# Fitting a helical minibinder to an ArsR family regulator

A surface that mixes oily side chains with charges and exposed backbone poses a chemical problem: a binder must cover the hydrophobic parts without stranding polar groups away from water. Here that surface belongs to an ArsR family transcriptional regulator from Ferroglobus, and the partner is a 64-residue minibinder. All structures and binding outcomes are computational estimates, still to be tested by experiment.

Target sequence: MYETLNVSIFKVLSDPTRVRILLALMERSMSVLELADLLNLDQPLVSYHLKHLKKYGIVDVKRVDKYHIYSVNSEKKRVINLLLKTCKEGDVVEDILSELRNELSKYVGDRMANTLIENFKKRLQEKL

Starting binder: MSEAMRKVLIVERVLEEYIEEMEASGDEESRRIGRHLREIAALIVARAAFIVNLRDAREERRRQ

This is the structural model for those sequences.
Amino acid sequence: MYETLNVSIFKVLSDPTRVRILLALMERSMSVLELADLLNLDQPLVSYHLKHLKKYGIVDVKRVDKYHIYSVNSEKKRVINLLLKTCKEGDVVEDILSELRNELSKYVGDRMANTLIENFKKRLQEKL
Amino acid sequence: MSEAMRKVLIVERVLEEYIEEMEASGDEESRRIGRHLREIAALIVARAAFIVNLRDAREERRRQ
């Protein structure tokens, strides 16, 4: 299958260090040195994560004098801001279940989606 | 790792097992549903992990 070609943008963003870098860049553009200092991270680690963010079109880089300055891509910035407005008050497990049910319903209808999600929920509760 | 992130990882693992069972079904409809669920699950779980990471990162900054 196309696993290496179909890596989702959110899977790239699931790494906690990569998210910290992203959040910093949402506030202002920065060099590797500035990010490393701000976040108390090693420069090679920051560079590694920026390379991934650039590869998937999440950040852009430009040269200003002798520095390479990273910024969040404008289209991705809009999407990320929308996600930041998502409710953080609820149970994350229930949020995932609700979203799965809603998307499944578009494909198989409400009845089948409810059945599939209830079956999954039973399995999940045994593991929590 | 936060409690919320631990739960997301458990959801991801259990959901992968559930999807694999559907994709291995002898029933074609179940296989199609499994493939579709794999596509939507990847996005939904990644988004949830991202949101939890954002919350955790914000909490860490406030403590500093």

The binder's first helix lies mainly against the target's C-terminal helix, including Phe120 and Leu124. Its second runs from target Tyr107 past Ile96 and Phe10 to Leu23, alongside the loop from Cys87 to Gly90. Each trial makes substitutions in the running best, initially the starting binder, and is compared with it.

## Trial 1: V11T+I44V

V11T+I44V is computed to be about neutral, so the starting binder stays. In the first helix, Thr11 keeps valine's contacts with target Ile96, Phe120 and Leu124 but loses Val93. In the second, Val44 still reaches target Ile96, Glu99 and Leu100. Both replacements remain β-branched, which may explain the tolerance.

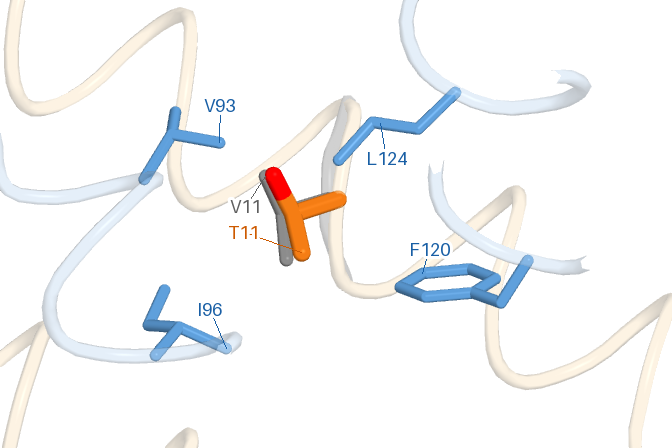
V11T beside target Val93, Ile96, Phe120 and Leu124, with the old side chain gray, the new one orange and target residues blue. Each close-up shows one of several predicted models, with close polar atoms joined by dashes; the text follows the consensus of the predictions, so the two can differ.

## Trial 2: A48V+L54Q

The calculation disfavors A48V+L54Q. Val48 adds target Val92 to alanine's contact with Ile96. Leu54 nestles among target Val19, Leu23 and Leu84, whereas Gln54 finds no steady partner. The pose shifts, and binder Phe50 loses target Leu13 and Ile80. An amide probably suits that hydrophobic patch poorly, though crowding at 48 could also contribute.

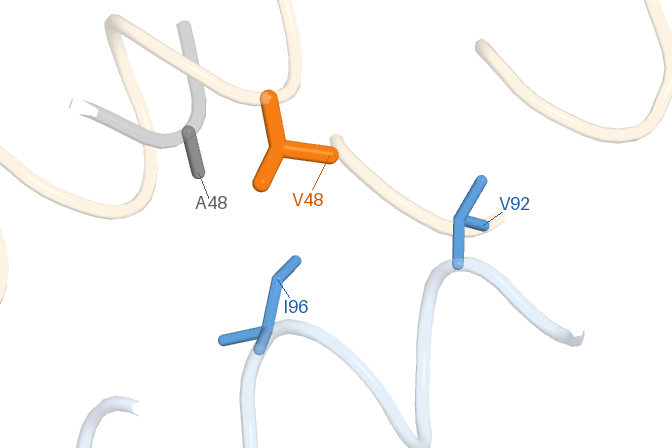
A48V with target Val92 and Ile96.

## Trial 3: I44V+I51D

I44V+I51D is computed to be favorable and becomes the running best. Val44 keeps the same neighbors. Ile51 only grazes target Leu83, but Asp51 rests against Cys87 and hydrogen bonds to the Lys88 backbone. Binder Arg47 trades its salt bridge with target Glu99 for hydrogen bonds to the Leu83 and Thr86 backbone.

Since I44V also appears in neutral trial 1, Asp51 is the likelier cause, although it is not tested alone. A carboxylate suits exposed loop amides and might help position Arg47.

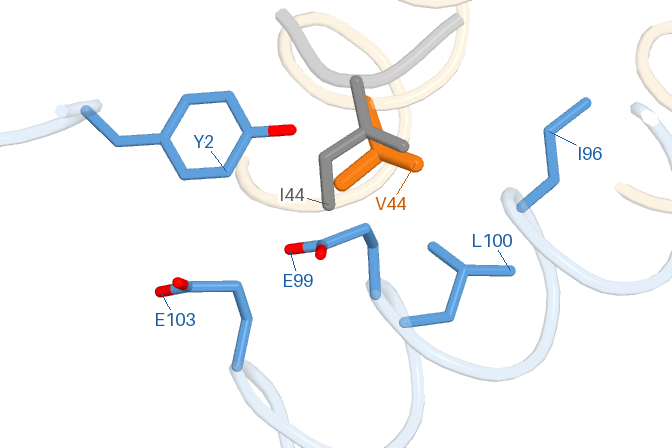
I44V among target Tyr2, Ile96, Glu99, Leu100 and Glu103.

## Trial 4: L43F+R47K

L43F+R47K makes little computed difference and is not kept. Binder position 43 moves from target Tyr2 and Phe10 to Glu103. Lys47 loses arginine's hydrogen bond to the target Leu83 backbone, but keeps the one to the Thr86 backbone and still touches Phe10. A long, positively charged donor may be enough here.

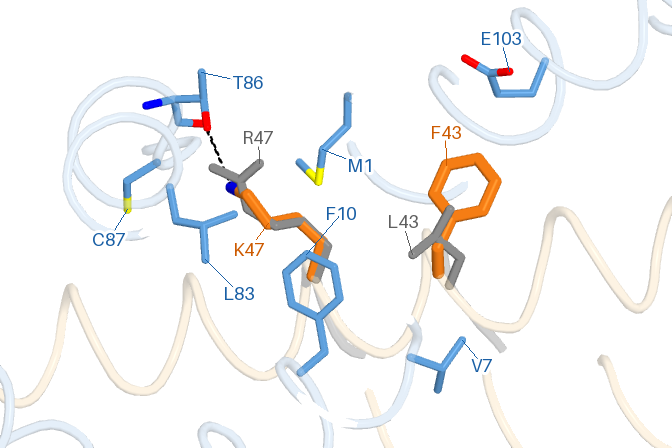
R47K and L43F with target Val7, Phe10, Leu83, Thr86, Cys87 and Glu103.

## Trial 5: Y18W+R47Q

Y18W+R47Q is disfavored by the calculation. In the first helix, Trp18 stays against target Phe120 and Arg123 but lacks tyrosine's hydrogen bond to the Leu116 backbone. Gln47 retains target Phe10 while losing arginine's bonds to Leu83 and Thr86. Unlike lysine, glutamine is uncharged and may be too short to reach them, but either substitution could carry the cost.

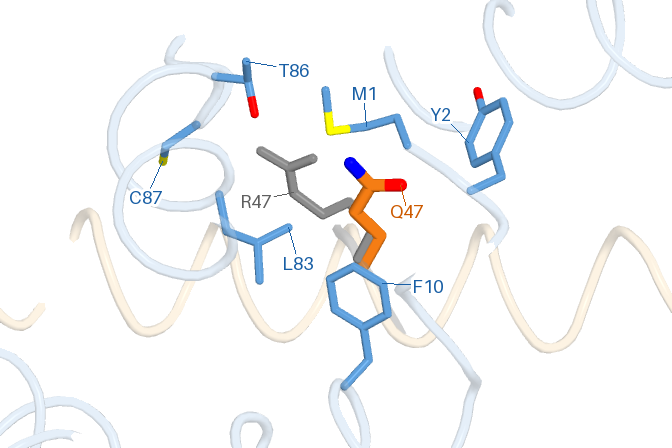
R47Q near target Tyr2, Phe10, Leu83, Thr86 and Cys87.

## Trial 6: R47N+A57L

The pair R47N+A57L is computed to be unfavorable. Asn47 gives up arginine's hydrogen bonds and merely brushes target Asn6, while binder Leu43 and Ala46 lose target Phe10. Farther along the helix, Leu57 meets target Leu13, Leu23 and Leu84, where alanine makes little contact. The added packing may fail to repay the losses, or may itself displace the helix.

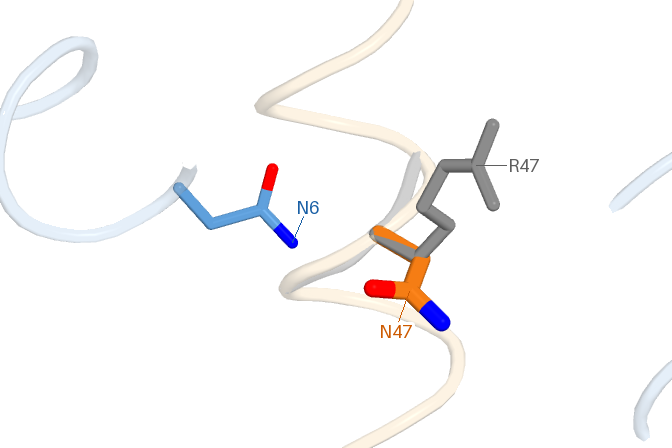
R47N near target Asn6, with the old binder superposed on the new pose.

## Trial 7: R47Y+R58M

R47Y+R58M is disfavored in the calculation. Tyr47 lies against target Phe10 and Leu83 without reproducing arginine's hydrogen bonds. Met58 forfeits a bond to the target Leu84 backbone and a salt bridge with Glu89, gaining almost nothing. Binder Asp51 also loses its bond to target Lys88. Hydrophobic contact seems a poor replacement for this polar network.

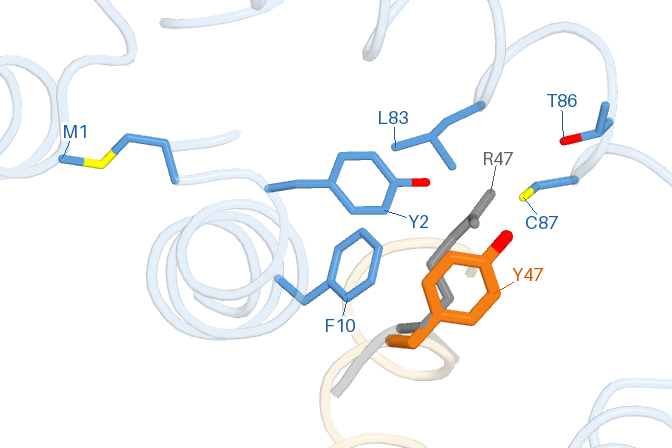
R47Y with target Tyr2, Phe10, Leu83, Thr86 and Cys87.

## Trial 8: L43Y+D51V

For L43Y+D51V, the computed effect is unfavorable. Tyr43 keeps target Phe10 and exchanges Tyr2 for Val7. Val51 still touches target Cys87, but its side chain cannot hydrogen bond to Lys88. Binder Arg47 leaves the target backbone and returns to Glu99, suggesting that its placement depends on Asp51.

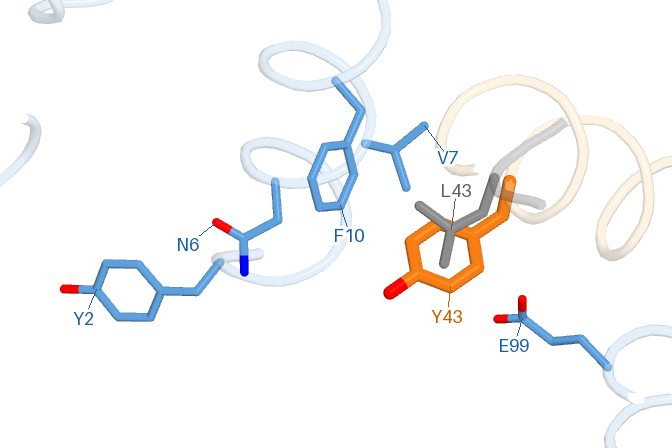
L43Y near target Tyr2, Asn6, Val7, Phe10 and Glu99.

## Trial 9: Y18A+H36R

The calculation is essentially indifferent to Y18A+H36R, and the running best stands. Ala18 loses the hydrogen bond to target Leu116 and most of the ring's packing against Asn119, Phe120 and Arg123. Arg36 meets target Tyr107 just as histidine does. Tyr18 appears less important than its contacts suggest, unless Arg36 compensates.

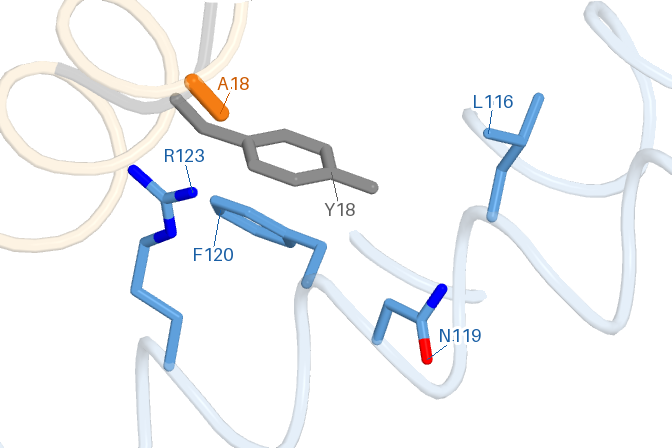
Y18A opposite target Leu116, Asn119, Phe120 and Arg123.

## Trial 10: Y18W+A57M

Y18W+A57M is computed to be unfavorable. Trp18 again contacts target Leu116 without a hydrogen bond. Met57 fills space beside target Val19, Arg20 and Leu23, but binder Leu54 loses target Leu23 and binder Phe50 loses target Phe10. Because Ala18 also lacks the hydrogen bond and is tolerated, excess bulk at either position is the more plausible explanation.

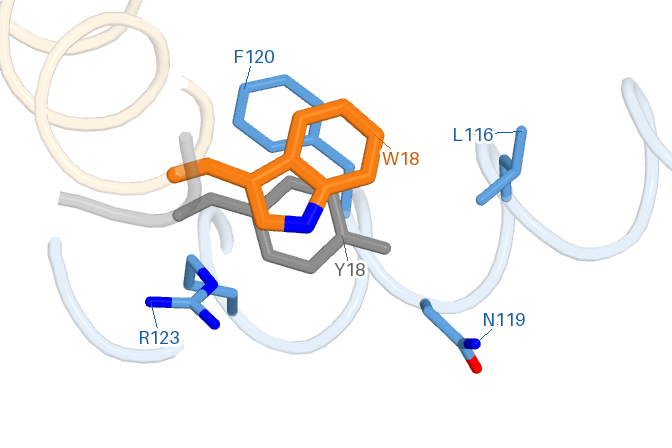
Y18W against target Leu116, Asn119, Phe120 and Arg123.

## Trial 11: V14I+A48L

The calculation disfavors V14I+A48L. Ile14 keeps valine's target partners, Phe120, Arg123, Leu124 and Lys127. Leu48 extends beyond target Ile96 to Lys88, Val92 and Asp95, while binder Arg58 loses its bond to the target Leu84 backbone. The contacts give no clear cause, though both trials that enlarge Ala48 fare worse, hinting at limited room.

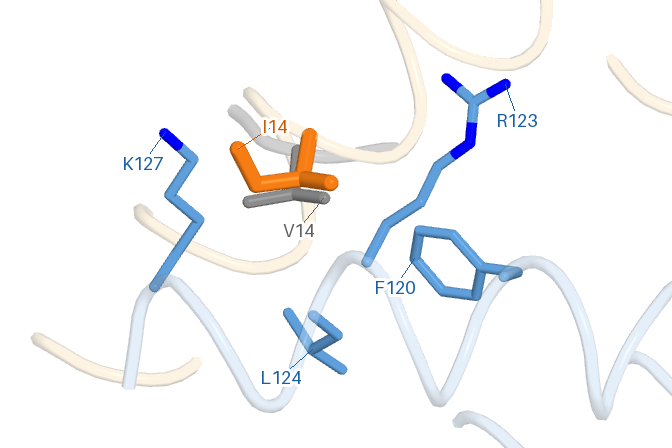
V14I amid target Phe120, Arg123, Leu124 and Lys127.

## Trial 12: L43I+D51I

L43I+D51I is computed to be unfavorable. Ile43 loses leucine's packing with target Tyr2 and only skims Val7 and Phe10. Restoring Ile51 preserves contact with target Cys87 but removes the Lys88 hydrogen bond. As with Val51, binder Arg47 abandons target Leu83 and Thr86 for Glu99, again linking the aspartate to the arginine's position.

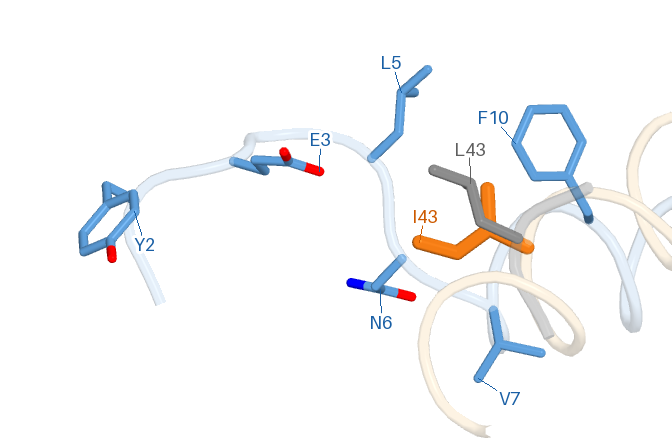
L43I beside target Tyr2, Asn6, Val7 and Phe10.

## Trial 13: E21F+L43W

E21F+L43W comes out roughly level in the calculation and is not carried forward. Phe21 replaces a salt bridge to target Arg123 with packing against that residue. Trp43 leaves target Tyr2 and Phe10 for Val7, Glu99 and Glu103. Both sites seem able to exchange one kind of contact for another, perhaps because they lie at the interface's edge.

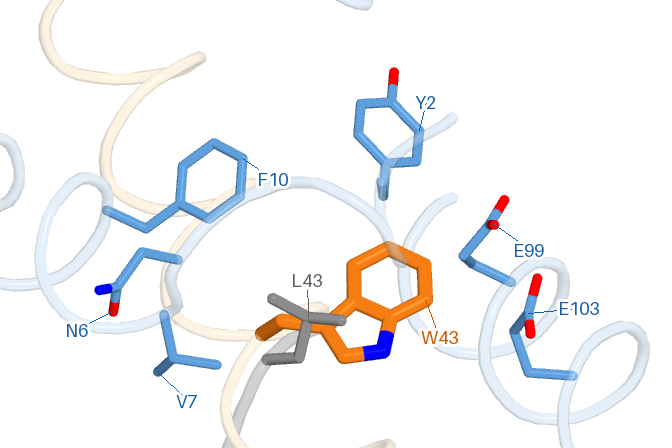
L43W near target Tyr2, Val7, Phe10, Glu99 and Glu103.

## Trial 14: V14T+Y18A

V14T+Y18A is computed to be neither favorable nor unfavorable, leaving the running best unchanged. Thr14, similar in shape to valine, retains target Phe120, Arg123, Leu124 and Lys127. Ala18 again sheds most of tyrosine's contacts, while binder Glu17 gains a salt bridge with target Lys127. This second neutral result supports the idea that the ring is dispensable.

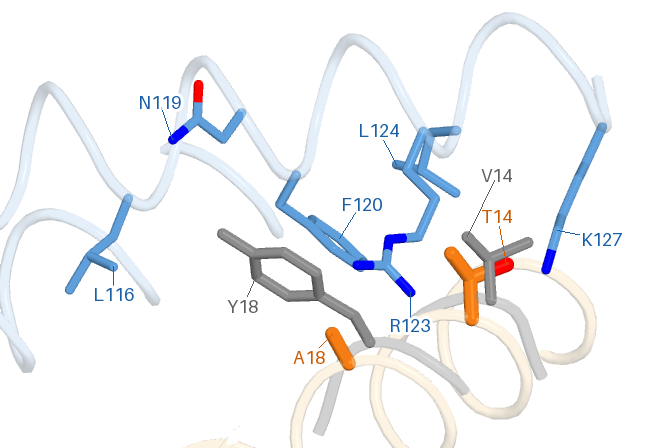
V14T and Y18A facing target Leu116, Asn119, Phe120, Arg123, Leu124 and Lys127.

## Trial 15: I10V+D51N

I10V+D51N is disfavored by the calculation. Binder Val10 keeps isoleucine's contacts with target Lys127 and Leu128. Asn51 still hydrogen bonds to the target Lys88 backbone, yet binder Arg47 loses its bond to target Leu83 and pairs with Glu99. The negative charge at 51 may therefore matter beyond hydrogen bonding, although a cost from Val10 cannot be excluded.

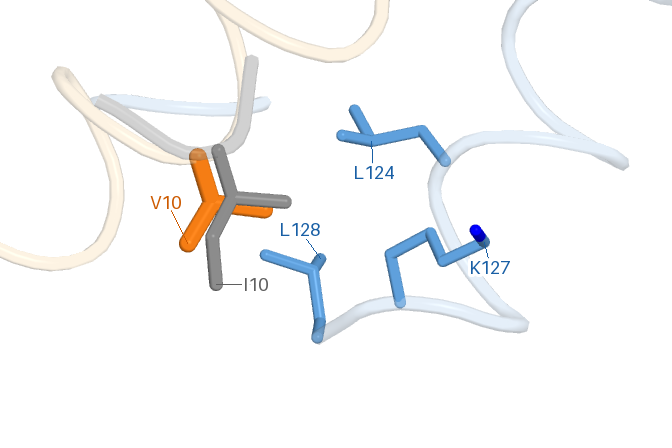
I10V with target Leu124, Lys127 and Leu128.

## Trial 16: V44I+N53A

The calculation favors V44I+N53A, which becomes the running best. Ile44 restores the starting residue, with the same target neighbors as valine. Ala53 gives up asparagine's hydrogen bond to the target Ser14 backbone and sits against Ser14, Asp15 and Pro16. Binder Asp56 now reaches target Pro16, and Ala57 reaches target Val19. Small, helix-friendly alanine may allow a closer fit, though Ile44 could share the credit.

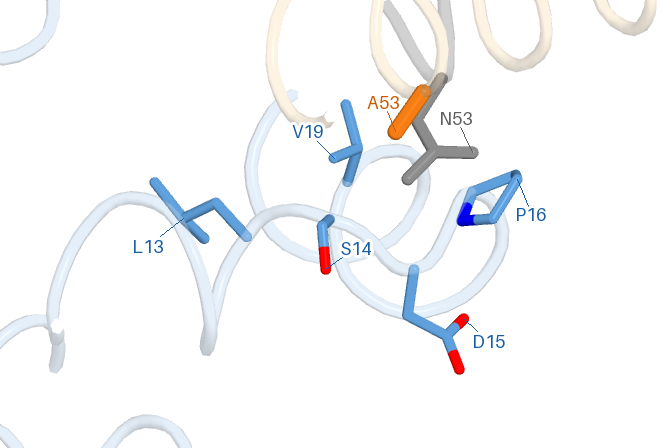
N53A beside target Leu13, Ser14, Asp15, Pro16 and Val19.

## Trial 17: A46R+F50L

A46R+F50L is computed to be strongly unfavorable and is not kept. In the running best, Ala46 touches target Phe10, and Phe50 sits among Phe10, Leu13 and Leu83. Arg46 has no stable contact, and Leu50 only grazes target Leu38 as the pose shifts. Binder Leu43 and Arg47 also lose target Phe10. A bulky charge at 46, the missing ring at 50, or both probably disrupt this hydrophobic cluster.

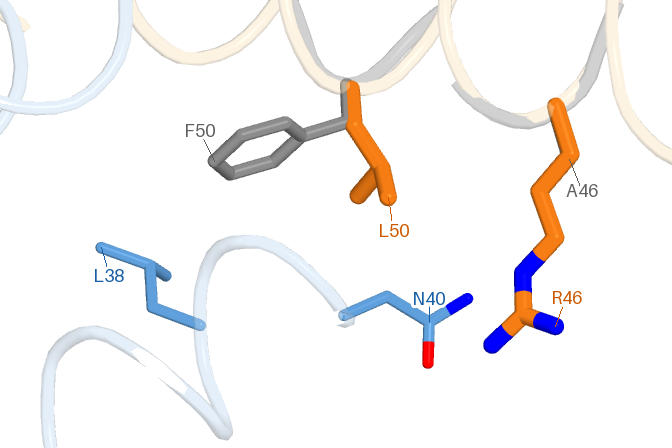
F50L and A46R with target Leu38 and Asn40, the old binder superposed on the new pose.

## The final design

The overall best comes from trial 16 and differs from the start by I51D+N53A. It is strongly favored over the starting binder by the calculation, and its predicted interface is confident.

Final binder: MSEAMRKVLIVERVLEEYIEEMEASGDEESRRIGRHLREIAALIVARAAFDVALRDAREERRRQ

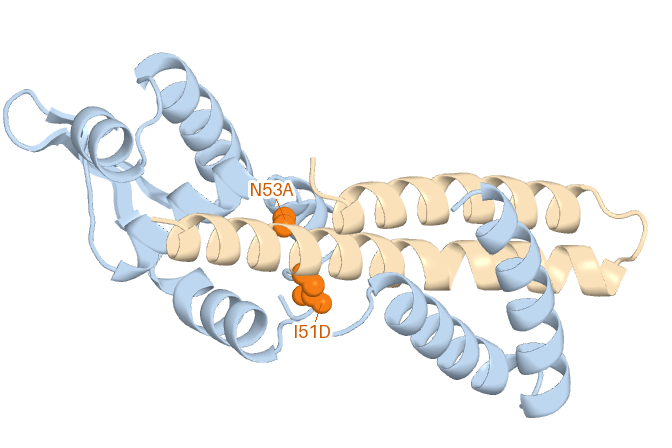
The final complex, with the target pale blue, the binder pale orange and side chains that differ from the start as orange spheres.

## What this target wants

Since substitutions come in pairs, preferences at single positions are inferences. The predictions favor a hydrophobic second helix, with small Ala46 and aromatic Phe50 at target Phe10, and Leu54 among target Val19, Leu23 and Leu84. Binder Val11, Leu15, Ile40 and Ile44 cover the surface around target Ile96, Leu100 and Phe120.

Around the target stretch from Leu83 to Glu89, they favor charged residues that bond to backbone: aspartate at binder position 51, arginine or perhaps lysine at 47, and arginine at 58. Alanine is the preferred residue among those tried at 48, 53 and 57.

Binder positions 21 and 43 appear more permissive, 11 and 14 accept threonine, and 18 accepts alanine, all without computed gain. The predictions argue against uncharged residues at 47 or 51, glutamine at 54, tryptophan at 18, extra bulk at 48 or 57, and above all disturbing Ala46 and Phe50 together.